The target is a glutaredoxin domain-containing protein from unclassified Candidatus Saccharibacteria.

Target sequence: MAKDITIYTTNTCAYCVMVKKWLTAKGKPYQEVNLDETPERAEEAYKISGQLAVPVTVVTKDDDQKEVIIGYNLAKLAPAVS

Starting nanobody, numbered sequentially along the chain: QVQLVESGGGLVQAGGSLRLSCAVSGRTASYIVDGWFRQAPGKEREFVATIRVFGGKTLYADSVKGRFTISRDTAKNMVFLQMNSLKIEDTALYYCAVMKMGEGVSDDDVDDFDYWGQGTQVTVSS

Predicted starting complex, target first:
């Protein structure tokens, strides 16, 4: 069960928009961390994903396990948030 | 606003060494890759070396691997390029640059770097 959803984004990121729209369409609330607005959060985004890419979607489950989905990847996003 | 100032270029004989420095100011924490690129006359700007701010992962162009070393001084916000065993082919204007996380970015792609210095000339003579 998904407890929390966080998405790391930038201002110039089409896939970020697509993930946010998809989450909204599924009725899944999320917190957005825009790295252009809060640049100090870039270290956490990089360390949790191991990659330079955005979007990074972090789904925290009820047991505090985390699943990290990089990019617009519905095959991973859909099961993670269900 | 991010500003980058390169220094340390000059004239050097083949086989010699130079150390380039790049002073980075105005950087926000989102700029997590620092790099060196170069442009010889009549050629396109090309990747030389990059370093990730977190964890220190480095990449080098094949033409410089084993001869050049990129490093950072975090406290001084400086980026360095140690160039050993210089060849005439290394003659170029050398630029430092910085990049942030982004959609589809690569830390060896000149087109993905956001801010650039004005460059420092390295000339290698026979």
């Amino acid at each position: 069960m998904a407890k929390d959803i966080t998405i790391y984004t930038t201002n110039t990121c089409a896939y970020c928009v697509m993930v946010k729209k998809w989450l909204t369409a599924k009725g899944k609330p999320y917190q957005e961390v825009n790295l252009d607005e809060t640049p100090e959060r870039a270290e956490e985004a990089y360390k949790i994903s191991g990659q330079l890419a955005v979007p990074v979607t972090v789904v925290t489950k009820d047991d505090d396990q985390k699943e990290v989905i990089i990019g617009y990847n519905l095959a991973k996003l859909a099961p993670a948030v269900s | 606003q991010v500003q980058l100032v390169e220094s340390g270029g000059g004239l050097v004989q083949a086989g010699g060494s130079l150390r380039l420095s790049c002073a980075v100011s105005g950087r926000t924490a989102s700029y997590i890759v620092d790099g060196w690129f170069r442009q010889a006359p009549g050629k396109e700007r090309e990747f030389v070396a990059t370093i990730r701010v977190f964890g220190g992962k480095t990449l080098y162009a094949d033409s410089v691997k084993g001869r050049f070393t990129i490093s950072r001084d975090t406290a001084k916000n400086m980026v360095f390029l140690q160039m050993n065993s210089l060849k005439i082919e290394d003659t170029a204007l050398y630029y430092c640059a910085v990049m942030k996380m982004g959609e589809g970015v690569s830390d060896d792609d000149v087109d993905d770097f956001d801010y650039w210095g004005q460059g420092t000339q390295v000339t290698v003579s026979s």

None of these binders has been made or tested, so every structure and binding effect here is a computed prediction.

## Step 1: F54N and E103F

True or false: F54N with E103F would boost the starting binder's affinity.

Prediction: False; affinity falls sharply.

The binder's F54, in CDR2, packs against target helix residues E43 and Y46. Its E103, in CDR3, lies against the target's C13, A14 and Y15, hydrogen bonding to the backbone of the last two. Asparagine offers less packing surface, phenylalanine cannot accept those bonds, and the variant has no reliable pose. The starting design remains the baseline, our best so far.

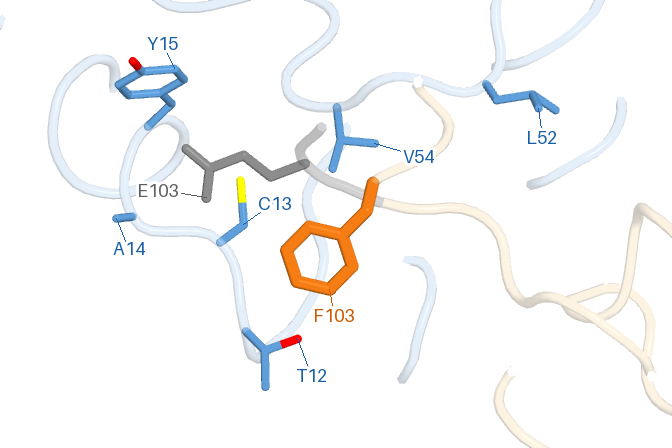
E103F overlaid on the earlier pose near target C13, A14 and Y15, with the old side chain gray, the new one orange and target residues blue. Here and below, any dashes link polar atoms that lie close in one sampled model; some don't hold up in repeat predictions, and the text doesn't count them.

## Step 2: F54E and K100Q

Does the F54E/K100Q variant hold the target more tightly?

Prediction: Seemingly not; its grip loosens drastically.

Neutral glutamine cannot keep the salt bridge between the binder's K100, in CDR3, and the target's D36. F54E also puts a negative charge near the target's E43. Either could explain why no convincing complex emerges.

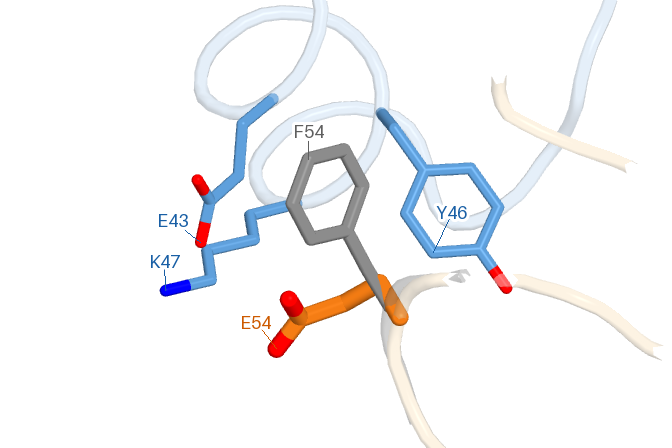
F54E beside target E43, Y46 and K47.

## Step 3: F54N and M101L

Rate F54N plus M101L as a modification to binding.

Prediction: Very harmful, most likely.

The binder's M101, in CDR3, nestles among the target's L35, A45, Y46, L52 and V54. Leucine is also hydrophobic, but shorter and branched. With the ring at binder position 54 gone too, the model cannot place the nanobody confidently.

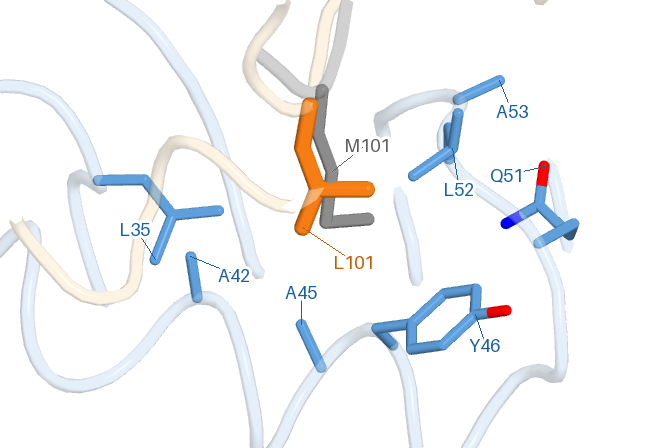
M101L among target L35, A45, Y46 and L52.

## Step 4: F54Y and G55D

Would F54Y with G55D help or hurt the interaction?

Prediction: Help.

Tyrosine preserves the ring's packing on the target's E43 and Y46. Next door in CDR2, G55 has no lasting contact, whereas D55 rests against Y46 and hydrogen bonds to it. That added bond is a plausible source of the gain, though the mutations arrive together. Both enter the baseline.

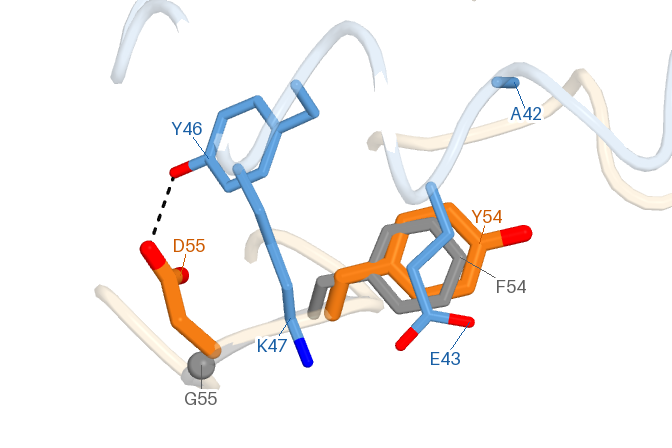
F54Y and G55D beside target E43 and Y46.

## Step 5: R52M and E103P

True or false: R52M with E103P would raise affinity.

Prediction: False; affinity goes down.

The binder's R52, in CDR2, packs on the target's Y46 and L52 and hydrogen bonds to Y46. Methionine keeps only the packing. P103 touches the target's C13 and V54 but gives up the bonds to A14 and Y15. The lost hydrogen bonds probably outweigh a new contact between binder A29 and target E40.

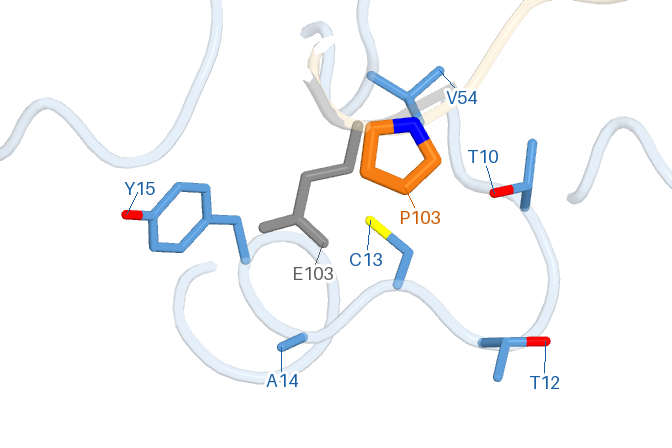
E103P near target C13, A14, Y15 and V54.

## Step 6: R52Q and D55N

Does the R52Q/D55N variant grip more tightly?

Prediction: Seemingly not; its hold is far weaker.

Both new residues still hydrogen bond to the target's Y46, and binder A29 picks up target E40. However, the shorter Q52 loses arginine's packing on the target's Y46 and L52. That loss, or removing the pair's charges, may be responsible.

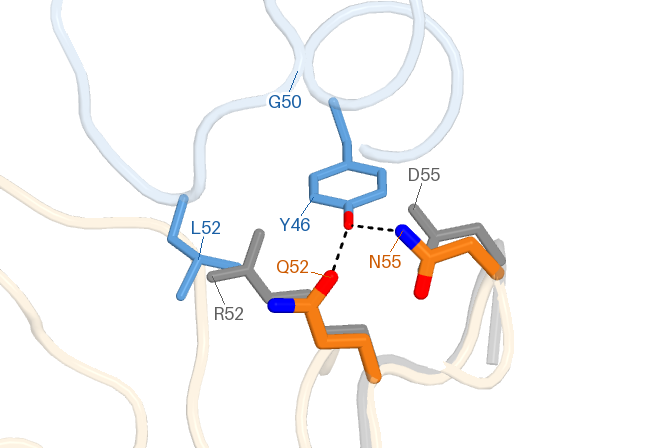
R52Q and D55N near target Y46 and L52.

## Step 7: Y54R and M101K

Rate Y54R plus M101K for their effect on binding.

Prediction: Severely harmful, most likely.

Arginine replaces the ring lying on the target's helix, and lysine brings a charge to methionine's hydrophobic niche. Burying an unpaired charge is costly, which may be why no dependable pose is found.

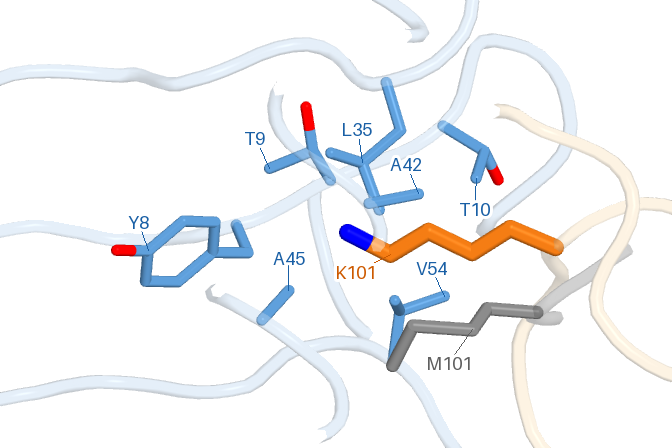
M101K overlaid on the earlier pose near target L35, A45 and V54.

## Step 8: Y54R and M101I

Would Y54R with M101I help or hurt?

Prediction: Hurt, badly.

Keeping binder position 101 hydrophobic does not rescue Y54R, and the pose is again uncertain. Isoleucine branches near the backbone and may fit poorly where methionine reaches in, but arginine could be enough to cause the trouble.

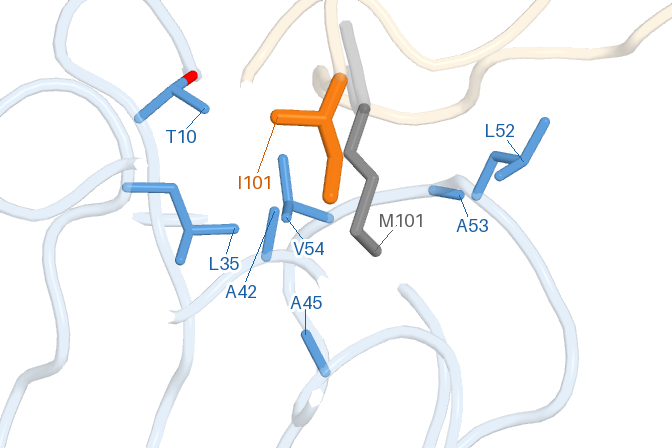
M101I among target L35, A45, L52 and V54.

## Step 9: S30A and F113Y

True or false: S30A with F113Y would boost affinity.

Prediction: True, affinity goes up.

In CDR1, alanine packs on the target's P39 just as serine does, and a nonpolar side chain may suit that ring better. Binder position 113, in CDR3, has no persistent target contact before or after. The contacts leave the gain unexplained, and both mutations carry forward.

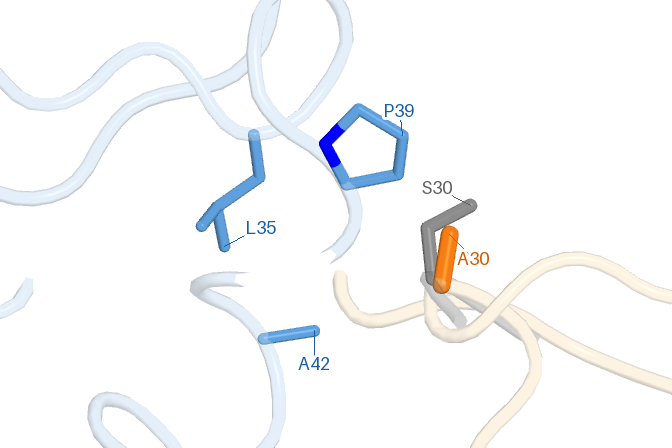
S30A beside target P39.

## Step 10: G102L and S106G

Does the G102L/S106G variant hold on more tightly?

Prediction: Seemingly not; its grip loosens greatly.

The binder's G102 makes backbone-to-backbone hydrogen bonds with the target's L52 and V54, while S106 only grazes L52. Leucine may crowd that close approach, and a new glycine could make CDR3 floppier. The variant settles into no clear pose.

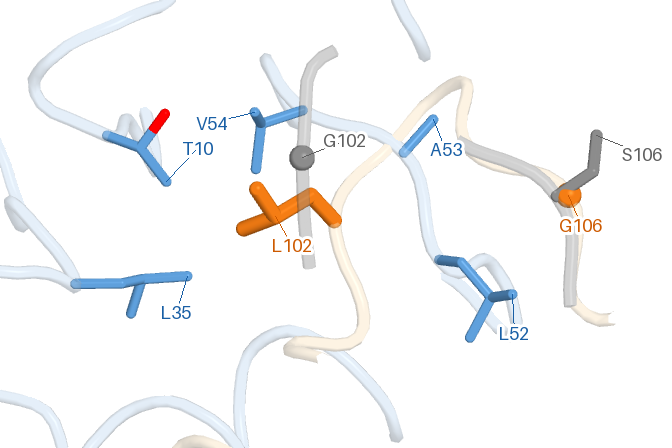
G102L and S106G overlaid on the earlier pose near target L52, A53 and V54.

## Step 11: I32V and D107E

Rate I32V plus D107E as a modification to binding.

Prediction: Beneficial, most likely.

In CDR1, I32 packs on the target's L52, while the smaller valine just brushes A42 and L52. In CDR3, the longer E107 keeps aspartate's contact with that same leucine. A subtly better fit is possible, but the contacts show no clear cause. Both join the baseline.

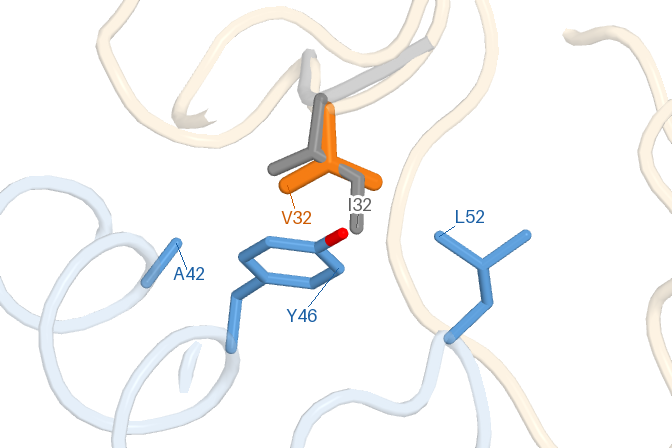
I32V near target A42, Y46 and L52.

## Step 12: D55E and K100N

Would D55E with K100N help or hurt the interaction?

Prediction: Hurt, and by a lot.

E55 retains the hydrogen bond and packing with the target's Y46, and binder V32 now packs on target L52. N100, however, loses the salt bridge to the target's D36 and gains nothing steady in return. That bridge is the likelier cause, consistent with step 2.

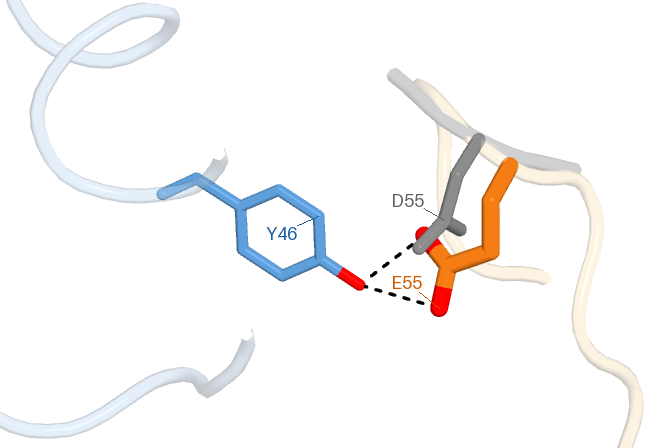
D55E beside target Y46.

## Step 13: A30S and Y54I

True or false: A30S with Y54I would increase affinity.

Prediction: False; affinity drops.

Serine still touches the target's P39. Isoleucine packs on the target's E43 and Y46 and adds K47, but binder M99 loses target L52. A branched side chain may be an imperfect substitute for a flat ring, although undoing S30A could also contribute.

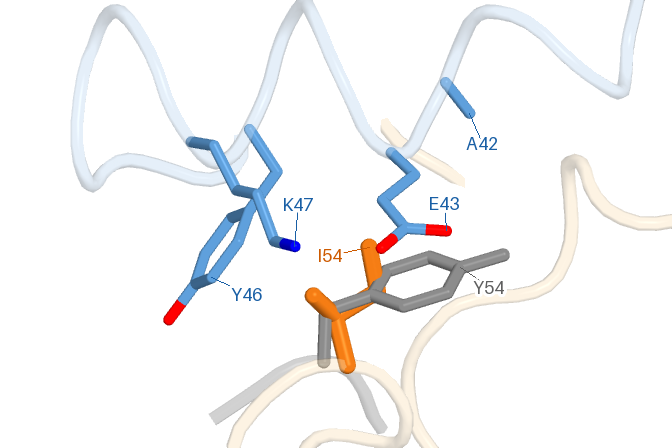
Y54I beside target E43, Y46 and K47.

## Step 14: R52M and Y54H

Does the R52M/Y54H variant bind more tightly?

Prediction: Seemingly not; it binds far more weakly.

Both mutations take something from the target's Y46. M52 keeps its packing but drops the hydrogen bond, and the smaller H54 touches only the target's E43. Binder E103 also stops packing on target A14. The weakened hold around Y46 probably matters most.

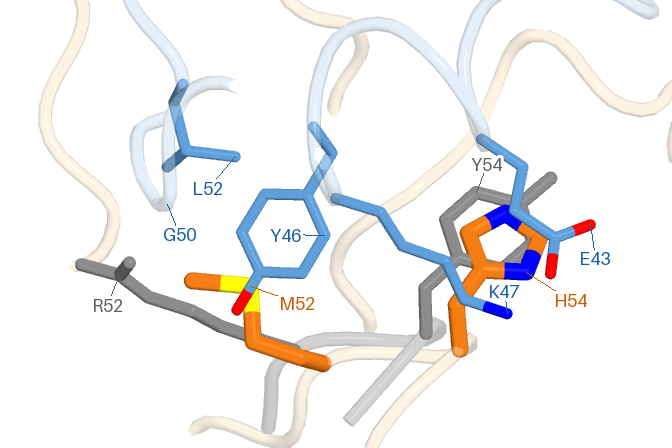
R52M and Y54H near target E43, Y46 and L52.

## Step 15: A30S and M101F

Rate A30S plus M101F for their effect on binding.

Prediction: Very harmful, most likely.

S30 stays on the target's P39. F101 keeps all of methionine's partners and adds the target's A42 and A53, while binder residues A29, V32 and Y54 gain contacts too. Touching more does not guarantee fitting better. Since earlier baselines tolerate S30, strain from the rigid ring is the likelier explanation.

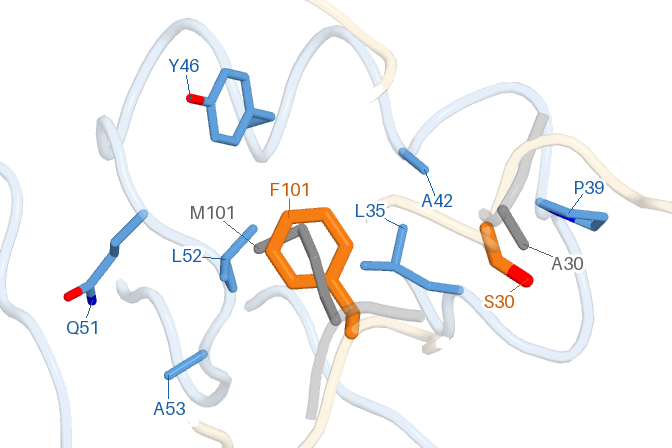
M101F and A30S near target L35, P39, A42, Y46 and L52.

## Step 16: V32I and V105Y

Would V32I with V105Y help or hurt?

Prediction: Hurt, substantially.

Restoring I32 restores its packing on the target's L52. In CDR3, V105 also packs on that leucine, but the bulkier tyrosine hardly reaches it. Earlier baselines accommodate I32, so suspicion falls mainly on V105Y.

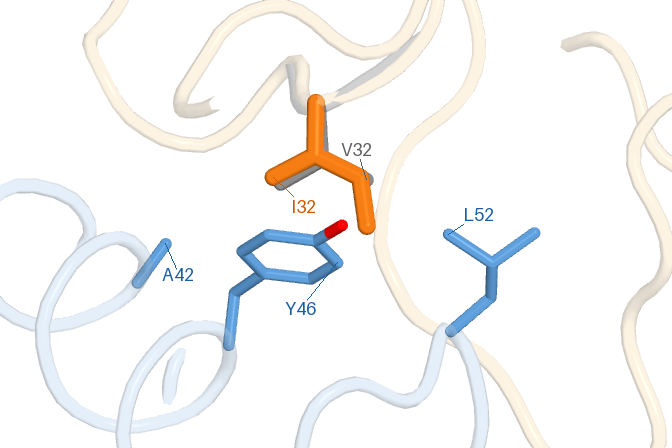
V32I near target A42, Y46 and L52.

## Step 17: Y54F and M101K

True or false: Y54F with M101K would boost affinity.

Prediction: False; affinity plunges.

No trustworthy pose emerges. Phenylalanine at binder position 54 packs on the target's helix in the starting design, so the more probable culprit is lysine's charge among the target's L35, L52 and V54.

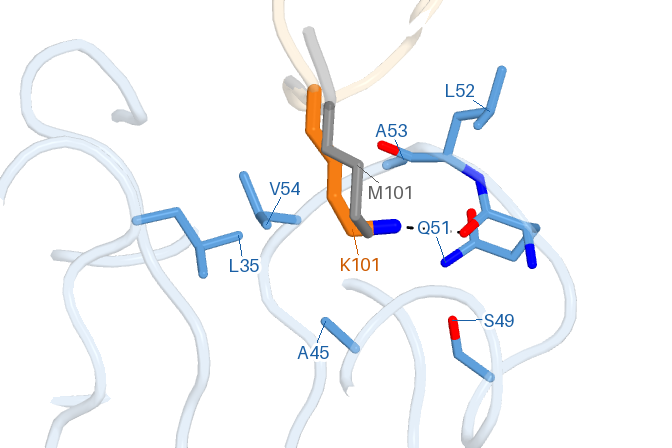
M101K among target L35, A45, L52 and V54.

## Step 18: Y54K and V105F

Does the Y54K/V105F variant hold the target more tightly?

Prediction: Seemingly not; its grip is much looser.

Lysine removes the ring from the target's E43 and Y46, and phenylalanine adds bulk where valine meets the target's L52. The pose becomes unreliable. Both changes echo earlier losses, and their effects cannot be separated.

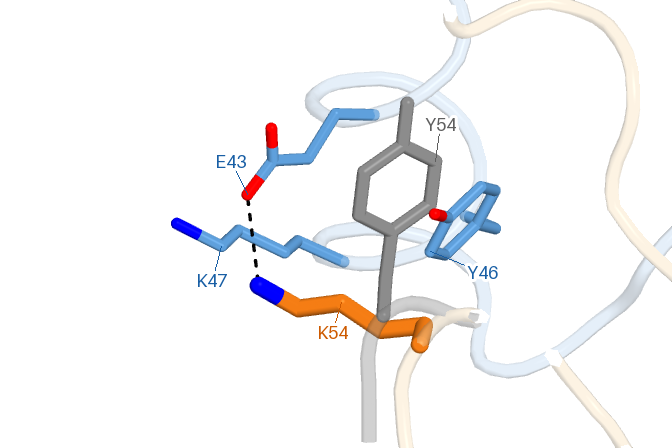
Y54K beside target E43, Y46 and K47.

## Step 19: Y54I and M101L

Rate Y54I plus M101L as a modification to binding.

Prediction: Harmful, most likely.

I54 again packs on the target's E43, Y46 and K47, and binder M99 again loses target L52. L101 touches the target's A42 and L52 but leaves L35, A45, Y46 and V54. Leucine seems to fill the niche less fully, though the drop resembles step 13, where methionine is intact.

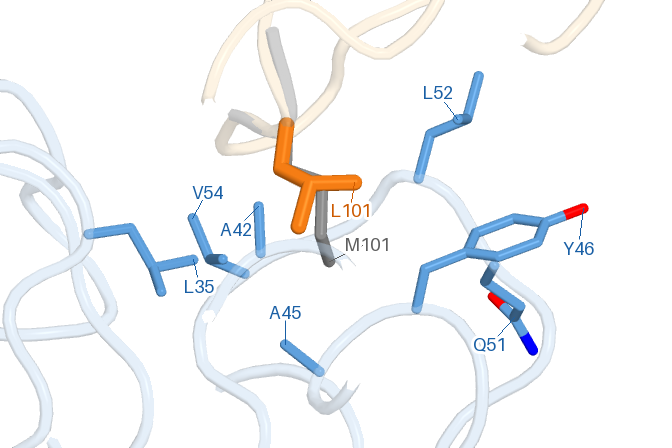
M101L among target L35, A42, A45, Y46 and L52.

## What the predictions favor

The best design is the step 11 baseline, carrying S30A, I32V, F54Y, G55D, D107E and F113Y. It is predicted to bind far better than the start, with a confidently modelled interface.

Final sequence: QVQLVESGGGLVQAGGSLRLSCAVSGRTAAYVVDGWFRQAPGKEREFVATIRVYDGKTLYADSVKGRFTISRDTAKNMVFLQMNSLKIEDTALYYCAVMKMGEGVSEDDVDDYDYWGQGTQVTVSS

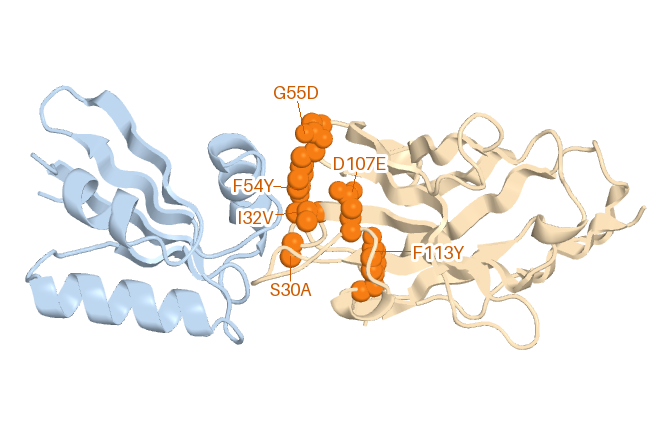
The final complex, with the target pale blue, the binder pale orange and side chains that differ from the start as orange spheres.

Because mutations come in pairs, preferences at single positions are inferences. In CDR3, the predictions favor flexible, unbranched M101 in the target's hydrophobic niche and G102 against the backbone of the target's L52 and V54. On either side, they favor positively charged K100 for the target's D36, and E103 to accept hydrogen bonds from the backbone of the target's A14 and Y15.

In CDR2, they favor surrounding the target's Y46 with long R52, a six-membered aromatic ring at 54 and a hydrogen-bonding aspartate at 55. Small A30 suits the target's P39, while the binder's V33, M99, V105 and E107 cover the target's L52.

They disfavor charge, branching or a ring at binder position 101, charged or small polar residues at 54, and extra bulk at 102 or 105. They also argue against giving up the K100 salt bridge or the contacts made by R52 and E103.